# Mutating a minibinder against an isochorismatase family protein

The target is an isochorismatase family protein from Phycisphaeraceae.

Target sequence: MSVARLPGGRTAVLLIDLQEKLLPVVDGGDTVLRRVERLARGAAVLDVPLLVTEQYPQGLGRTVSALRRELAEDVPRLEKTRFSAGGPKLLAQLRSWDAEAVVLAGVETHVCVLQTALDLLDAGFTVACCRDAVGSRRAGDAAAGTARMEAAGVLPATVESVLMELCGDAATPGFRRLHPVIR

Starting binder sequence: SEEEEAELAELEALYSLFSDVEEYYNRKAGSGSSGDFSPENPFNSFGDDPEQERHFLDFKNSLKDEIDRRRQ

Computed backbone of the complex, before any changes:
């Protein structure tokens, strides 16, 4: 029996609801955004597939432009009006990439992030959450959401720990490209 | 049923979120909204996009109507 890991080549990144009208109401939203930007840059360097979700973007706006500038133009964007993103469209996308693990970041920790994490666990994925790249309107709700995810089997992680795990050995060419991103 | 209760709770939580967003921007508008000018923060003032504001308020009102309907 082996411990759960983020398998290189079979891990995807999901960035949840980092939208124009939501981030300002999130406690520490500017810090969350900076961490997510680093995750997106690292994923691009490591060729890790990535997608974003947006809650009712007609009313809450699109993914913030600072983050969109870090994303390739062909990054899938899933719109939703439910909290969980874990529906058929997400699952189909993850399966098209042969993903076995999903790394989560975004908002809100105790709502969309949590419910998506639980749905992904139920669907058989290994799930990790970058606890430094999630947030909620209230810090207590974020703490409760994090605790709930970890109790359910979501792997606690940080942006750096995820990127280093996906990169592997420091001697690889990927590490040389990654080092400036995490620096 | 448990499903109906879960759906109502989700609607209520979403309504609460939209209400907090609206309150944030109402406070910001009352304070002069100078924070919207950051070159690294493209967060538009809520009133700068009337179509987005209309969609926001329409959706928020539809949540309220549905919540009220289910509670009766």
């Amino acid at each position: 029996m082996s411990v759960a890991r983020l398998p290189g080549g079979r891990t995807a990144v999901l960035l949840i609801d980092l939208q124009e009208k939501l981030l300002p109401v999130v406690d520490g939203g500017d810090t969350v955004l900076r961490r997510v930007e680093r995750l997106a840059r690292g994923a691009a360097v490591l060729d890790v597939p990535l997608l974003v979700t947006e809650q009712y973007p007609q009313g809450l706006g699109r993914t913030v432009s600072a983050l969109r500038r870090e994303l390739a133009e062909d990054v899938p964007r899933l719109e939703k009006t439910r909290f969980s993103a874990g529906g058929p469209k997400l699952l189909a996308q993850l399966r098209s990439w042969d993903a076995e693990a999903v790394v989560l970041a975004g908002v809100e920790t105790h709502v969309c992030v949590l419910q998506t994490a639980l749905d992904l666990l139920d669907a058989g994925f290994t799930v990790a959450c970058c606890r430094d790249a999630v947030g909620s309107r209230r810090a207590g709700d974020a703490a409760a959401g994090t605790a709930r995810m970890e109790a359910a089997g979501v792997l606690p992680a940080t942006v750096e720990s995820v990127l280093m795990e996906l990169c592997g050995d420091a001697a690889t060419p990927g590490f040389r490209r990654l080092h400036p991103v995490i620096r | 049923s448990e499903e109906e209760e879960a759906e109502l709770a989700e609607l209520e939580a979403l309504y609460s979120l939209f209400s907090d967003v609206e309150e944030y921007y109402n406070r910001k508008a009352g304070s002069g909204s100078s924070g919207d000018f950051s070159p690294e923060n493209p967060f538009n003032s809520f009133g700068d996009d009337p179509e987005q504001e209309r969609h926001f308020l329409d959706f928020k009102n539809s949540l309220k109507d549905e919540i009220d309907r289910r509670r009766q």

All structures and binding changes described here are computational predictions, and none has been confirmed by measurement.

## Round 1: F46Q

In comparison to the starting sequence, the binder carrying F46Q shows essentially no change in predicted affinity. Phe46, in a binder loop, rests against target Lys21, whereas Gln46 finds no lasting partner. Binder Val21 picks up contact with that lysine, while binder Asn44 loses its backbone hydrogen bond to it. These changes may roughly cancel. The starting sequence remains the parent.

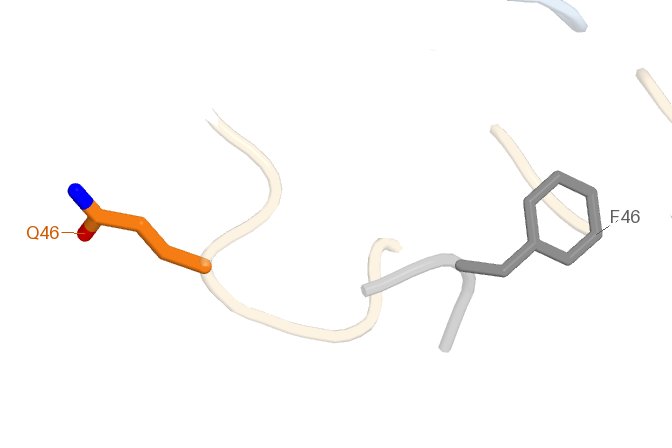
F46Q, with the old binder laid onto the new pose and no target residue near enough to draw; close-ups show the old side chain in gray, the new one in orange and target residues in blue. Each close-up shows one of several predicted models, with close polar atoms joined by dashes; the description keeps to bonds found in a majority of the models.

## Round 2: F43G

Incorporating F43G is predicted to boost affinity. Phe43, also in the loop, lies against target Glu20, Leu23 and Pro24, and glycine gives up all of these contacts, so the contacts do not explain the gain. Possibly the flexibility of glycine, or the space it frees, lets the loop settle more comfortably. F43G joins the parent sequence.

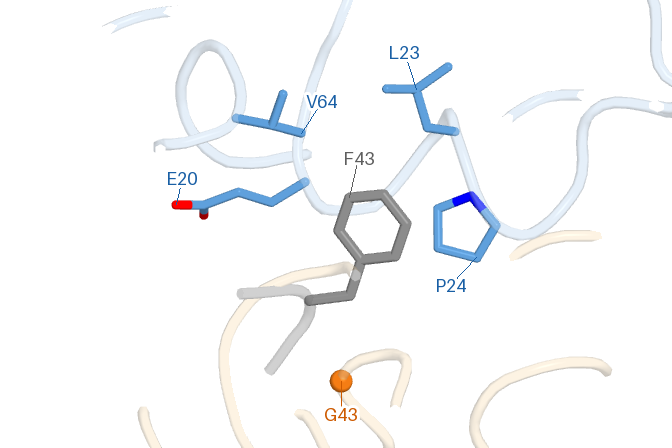
F43G, shown with target Glu20, Leu23, Pro24 and Val64.

## Round 3: H55N

With H55N, the binder is predicted to bind about as tightly as the parent sequence. His55, in the binder's second helix, touches target Tyr56 and Gln58 and hydrogen-bonds to Tyr56 through the backbone. Asn55 keeps that bond and the Gln58 contact, but trades packing against Tyr56 for a hydrogen bond to the Gln58 backbone. Binder Phe37 also reaches target Gly29 and Asp30. The exchange seems even, and the mutation is not kept.

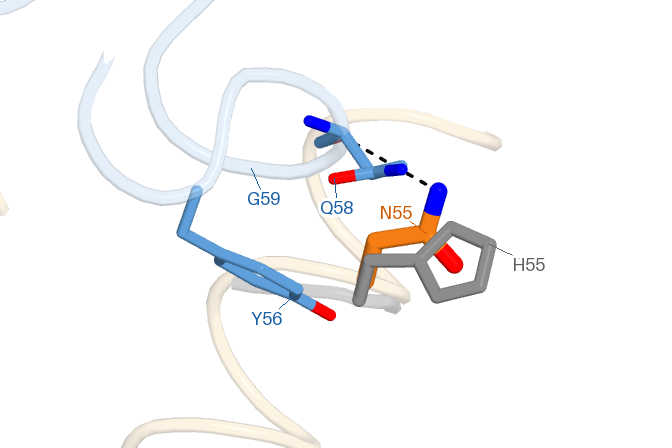
H55N, shown with target Tyr56, Gln58 and Gly59.

## Round 4: V21M

What is modeled here is V21M, and it appears to impair binding. Val21, in the binder's first helix, meets target Val25. The longer methionine also reaches target Leu22 and Leu60, and binder Tyr25 gains a hydrogen bond to the target Lys21 backbone. More contact does not help here, perhaps because a compact side chain fits this hydrophobic patch with less strain. Val21 stays.

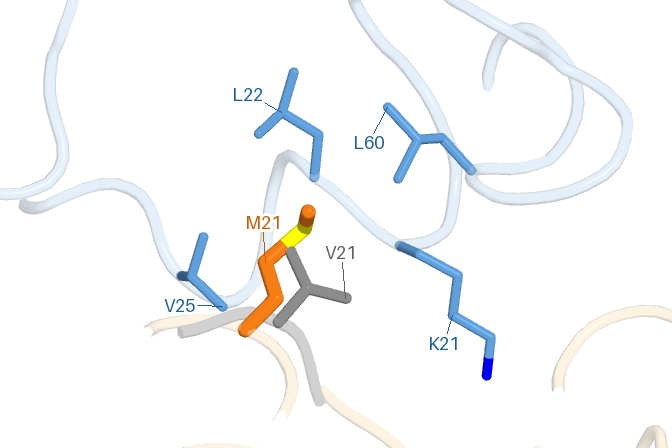
V21M, shown with target Lys21, Leu22, Val25 and Leu60.

## Round 5: P42F/H55N

In the P42F/H55N variant, the binder's predicted hold on the target is about unchanged. Loop residue Pro42 has no stable contact, while Phe42 reaches target Leu33 and Val64. Asn55 behaves as in round 3. Since H55N alone is also neutral, the added hydrophobic contact seems to offer little net benefit. Neither mutation is carried forward.

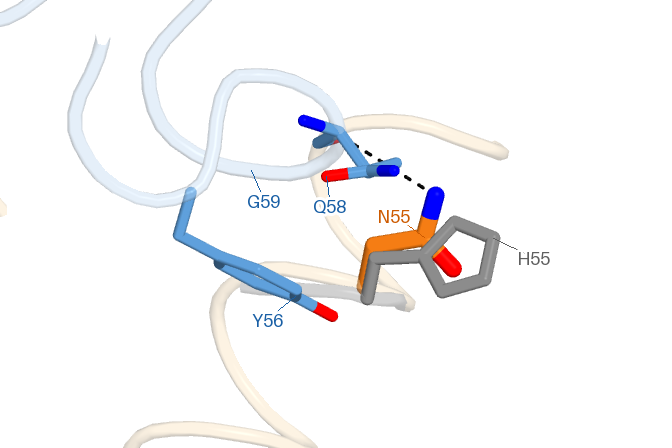
H55N in the P42F/H55N variant, shown with target Tyr56, Gln58 and Gly59.

## Round 6: V21L/Q52I

Should the binder carry V21L/Q52I, its affinity is expected to fall. Leu21 adds target Leu22 to the existing Val25 contact. In the second helix, Ile52 touches target Gly59, as Gln52 does. Binder Tyr25 and Phe37 gain the contacts seen in rounds 4 and 3, respectively, but binder Asp20 stops packing against target Arg137. The result fits a preference for a small residue at position 21, although either mutation could be responsible. The parent sequence stands.

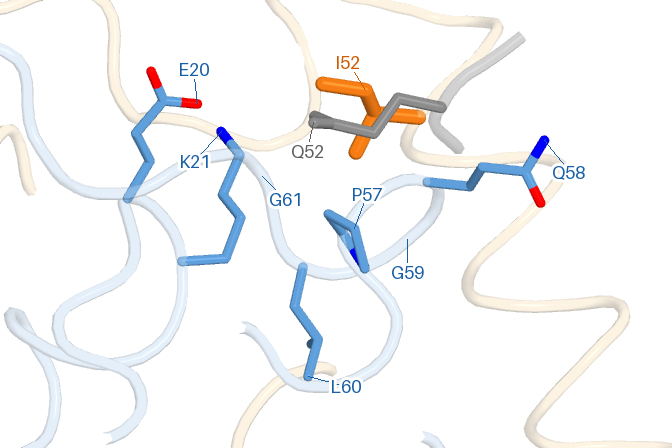
Q52I in the V21L/Q52I variant, shown with target Glu20, Lys21 and Pro57 through Gly61.

## Round 7: Q52F

Compared with the parent sequence, the binder carrying Q52F shows a large loss of predicted affinity. Where Gln52 touches only target Gly59, the phenyl ring spreads across target Lys21, Gln58, Gly59, Leu60 and Gly61. Binder Phe46 loses its contact with Lys21. A rigid ring may crowd this backbone-rich surface, which a flexible, polar glutamine can accommodate. Gln52 is retained.

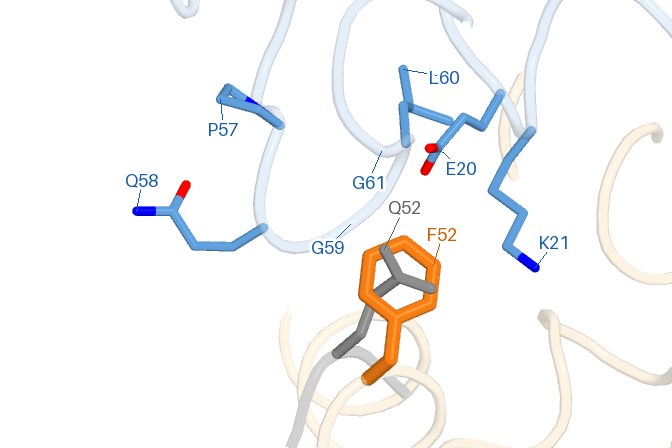
Q52F, shown with target Glu20, Lys21 and Pro57 through Gly61.

## Round 8: V21H

Incorporating V21H is predicted to reduce affinity sharply. Val21 sits against target Val25, but the histidine variant cannot be placed reliably on the target, so its contacts are unknown. A bulky, polar ring is plausibly an even poorer match for this hydrophobic spot than methionine. The mutation is dropped.

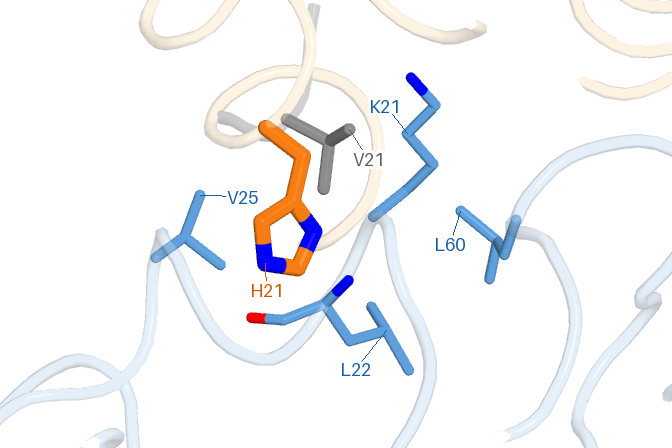
V21H, with the variant laid onto the earlier design's pose, shown with target Lys21, Leu22, Val25 and Leu60.

## Round 9: L14Q

With L14Q, the binder is predicted to bind more tightly. Leu14, in the first helix, contacts only target Phe83. Gln14 preserves that contact and adds hydrogen bonds to target Gln55, in a strand, and to the backbone of target Thr81, in a loop. Glutamine likely suits the site because its methylenes can lie against the ring while its amide satisfies polar groups that leucine cannot. L14Q joins F43G in the parent sequence.

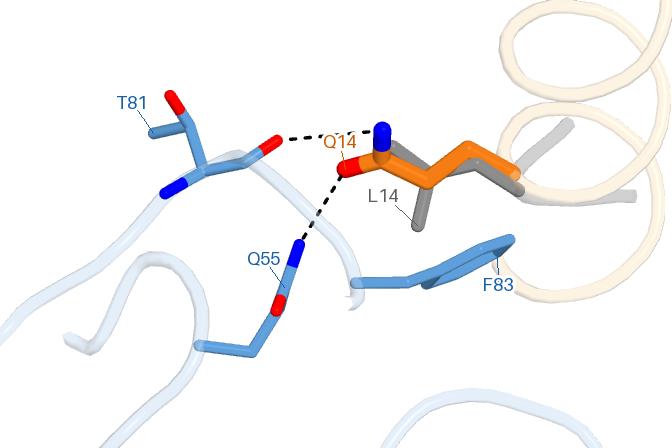
L14Q, shown with target Gln55, Thr81 and Phe83.

## Round 10: F59V

The mutation modeled in this case is F59V, and it appears to weaken binding. Phe59, in the second helix, spans target Tyr56 and Thr81. Valine touches Tyr56 and Gly59 but no longer reaches Thr81.

The neighbors rearrange too. Binder His55 loses both its hydrogen bond and its packing with Tyr56, and binder Gln52 swaps its Gly59 contact for a hydrogen bond to target Lys21. Binder Phe18 and Leu63 make new contacts with Gly59 and Tyr56, respectively, but these apparently cannot replace a broad aromatic ring. Phe59 stays.

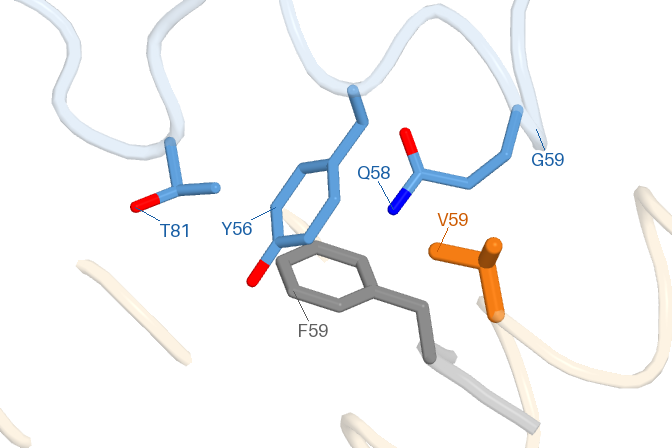
F59V, shown with target Tyr56, Gln58, Gly59 and Thr81.

## Round 11: Y24A/F37D

In the Y24A/F37D variant, the binder's predicted hold is much weaker. Tyr24, in the first helix, covers target Pro24 and Val25, whereas alanine only grazes Val25. In the parent sequence, loop residue Phe37 nestles against target Leu23, Pro24, Leu33 and Val64, but the charged aspartate makes no persistent contact. Binder Val21 also loses touch with Val25. Stripping aromatic cover from this nonpolar surface probably causes the loss, though the share of each mutation is unknown. Both are discarded.

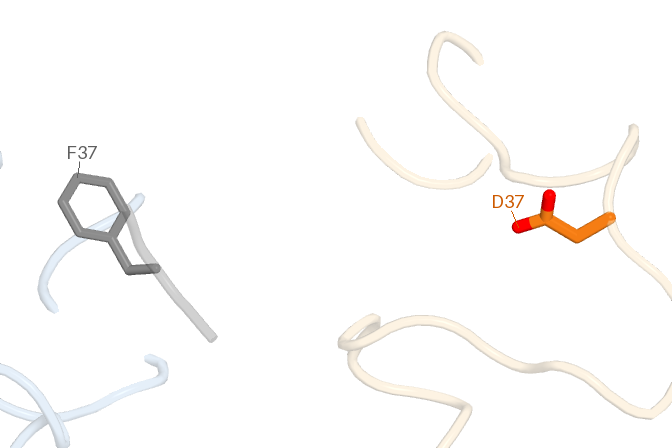
F37D in the Y24A/F37D variant, with the old binder laid onto the new pose and no target residue near enough to draw.

## Round 12: F56I

Should the binder carry F56I, its affinity is expected to fall steeply. Phe56, in the second helix, lies over target Gly59 and Leu60, and isoleucine keeps only Gly59. Binder Val21 now touches Leu60, but binder Phe59 loses target Thr81. Hydrophobicity alone seems insufficient here: a flat ring may both fit the surface better and help position Phe59. The parent sequence is unchanged.

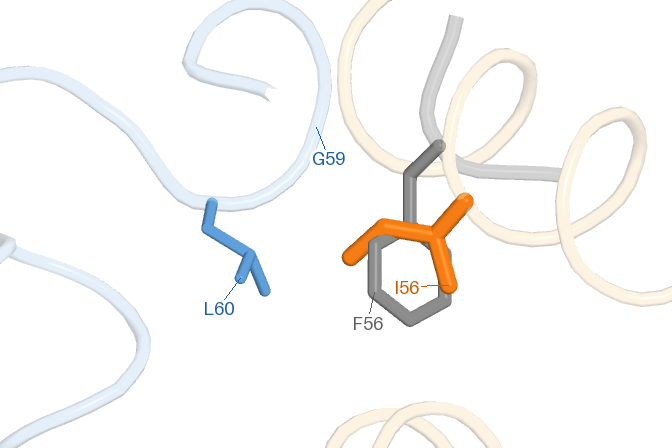
F56I, shown with target Gly59 and Leu60.

## Round 13: D20E/Q52S

Relative to the parent sequence, the binder carrying D20E/Q52S shows a loss of predicted affinity. Asp20, in the first helix, forms a salt bridge with target Arg137, and Glu20 extends the pairing to Arg138. Gln52 touches target Lys21 and Gly59 in the current parent, while the shorter serine gives these up for a hydrogen bond to the target Gln58 backbone. The lost packing may outweigh the polar gains, but the mutations are not tested separately. Neither is kept.

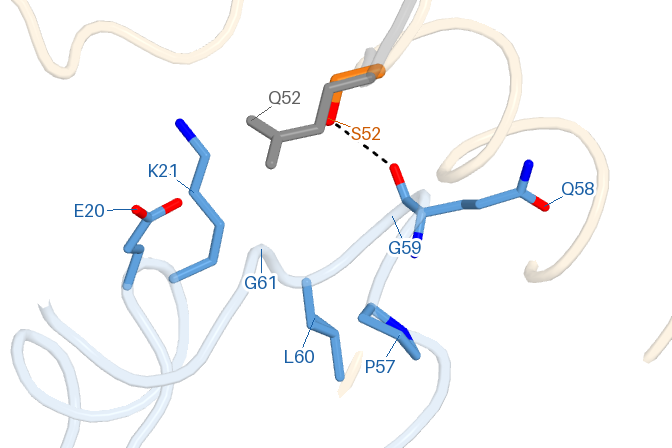
Q52S in the D20E/Q52S variant, shown with target Glu20, Lys21 and Pro57 through Gly61.

## Round 14: L17K/H55N

Incorporating L17K/H55N is predicted to raise affinity. Leu17, in the first helix, contacts target Leu22 and Arg137. Lysine keeps both and adds a hydrogen bond to target Gln55, as suits a long hydrocarbon chain with a polar tip. Asn55 bonds to the target Gln58 backbone, this time retaining all the contacts of histidine. Binder Tyr25 gains a hydrogen bond to the target Lys21 backbone, while binder Phe18 loses target Tyr56.

H55N is neutral on an earlier parent, which hints at a role for Lys17, but L17K is never tried alone and the gain belongs to the pair. Both enter the parent sequence.

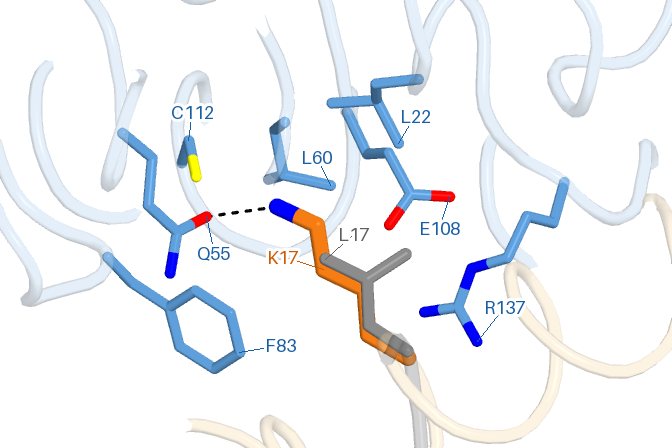
L17K in the L17K/H55N variant, shown with target Leu22, Gln55, Leu60, Phe83, Glu108, Cys112 and Arg137.

## Round 15: Q14Y

With Q14Y, the binder is predicted to bind far less tightly. Gln14 hydrogen-bonds to target Gln55 and the Thr81 backbone while touching Phe83. The tyrosine variant has no dependable modeled position on the target, so no new contacts can be described. Its ring is probably too large for a site that accepts leucine and prefers glutamine. Gln14 stays.

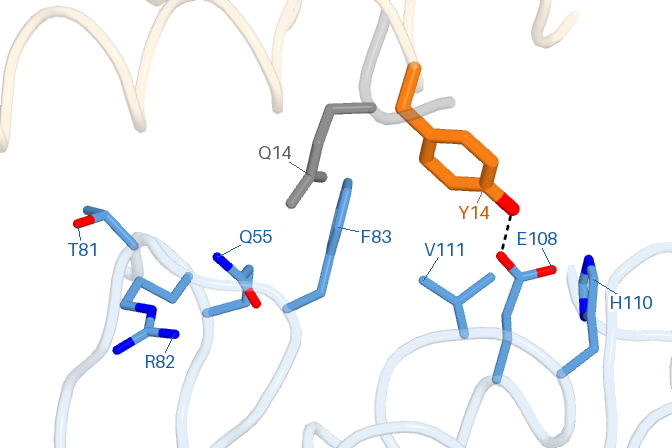
Q14Y, shown with target Gln55, Thr81, Arg82, Phe83, Glu108, His110 and Val111.

## The resulting design

The best design carries L14Q/L17K/F43G/H55N. It is predicted to bind far better than the starting sequence, and its interface is modeled with confidence.

Final binder sequence: SEEEEAELAELEAQYSKFSDVEEYYNRKAGSGSSGDFSPENPGNSFGDDPEQERNFLDFKNSLKDEIDRRRQ

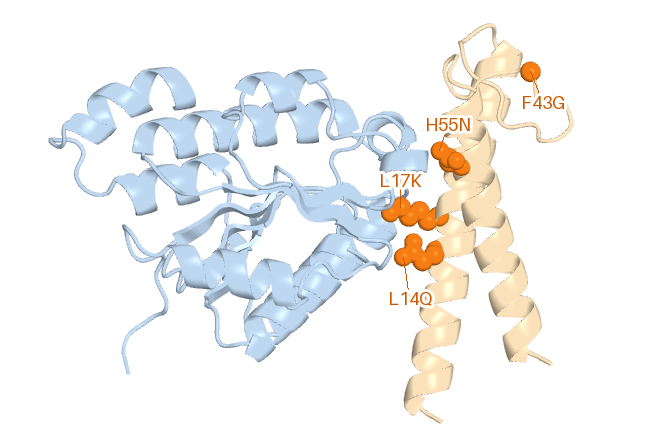
The whole final complex, with the target in pale blue, the binder in pale orange and side chains that differ from the start as orange spheres.

## What this target wants from a binder

Along the binder's first helix, the predictions favor side chains that combine packing with hydrogen bonding near target Gln55: glutamine at 14 and, with Asn55 as its companion mutation, lysine at 17. Acidic residues at binder positions 10 and 20 pair with target Arg82 and Arg137/Arg138, respectively, although their value is not isolated. Position 21 does best with a compact valine against target Val25.

The predictions also favor phenylalanines at binder positions 56 and 59, covering target Gly59/Leu60 and Tyr56/Thr81, and keeping binder Tyr24 and Phe37, which are tested only together. In the second helix, glutamine is the best residue tried at 52, and 55 accepts histidine or asparagine. In the loop, glycine is preferred to phenylalanine at 43, while 42 and 46 tolerate the changes tried.

The changes to avoid are bulky rings at binder positions 14, 21 and 52, longer side chains at 21, and smaller aliphatic replacements at 56 and 59. In these models, extra contact alone is a poor guide, and a side chain's fit in size and polarity appears to matter more.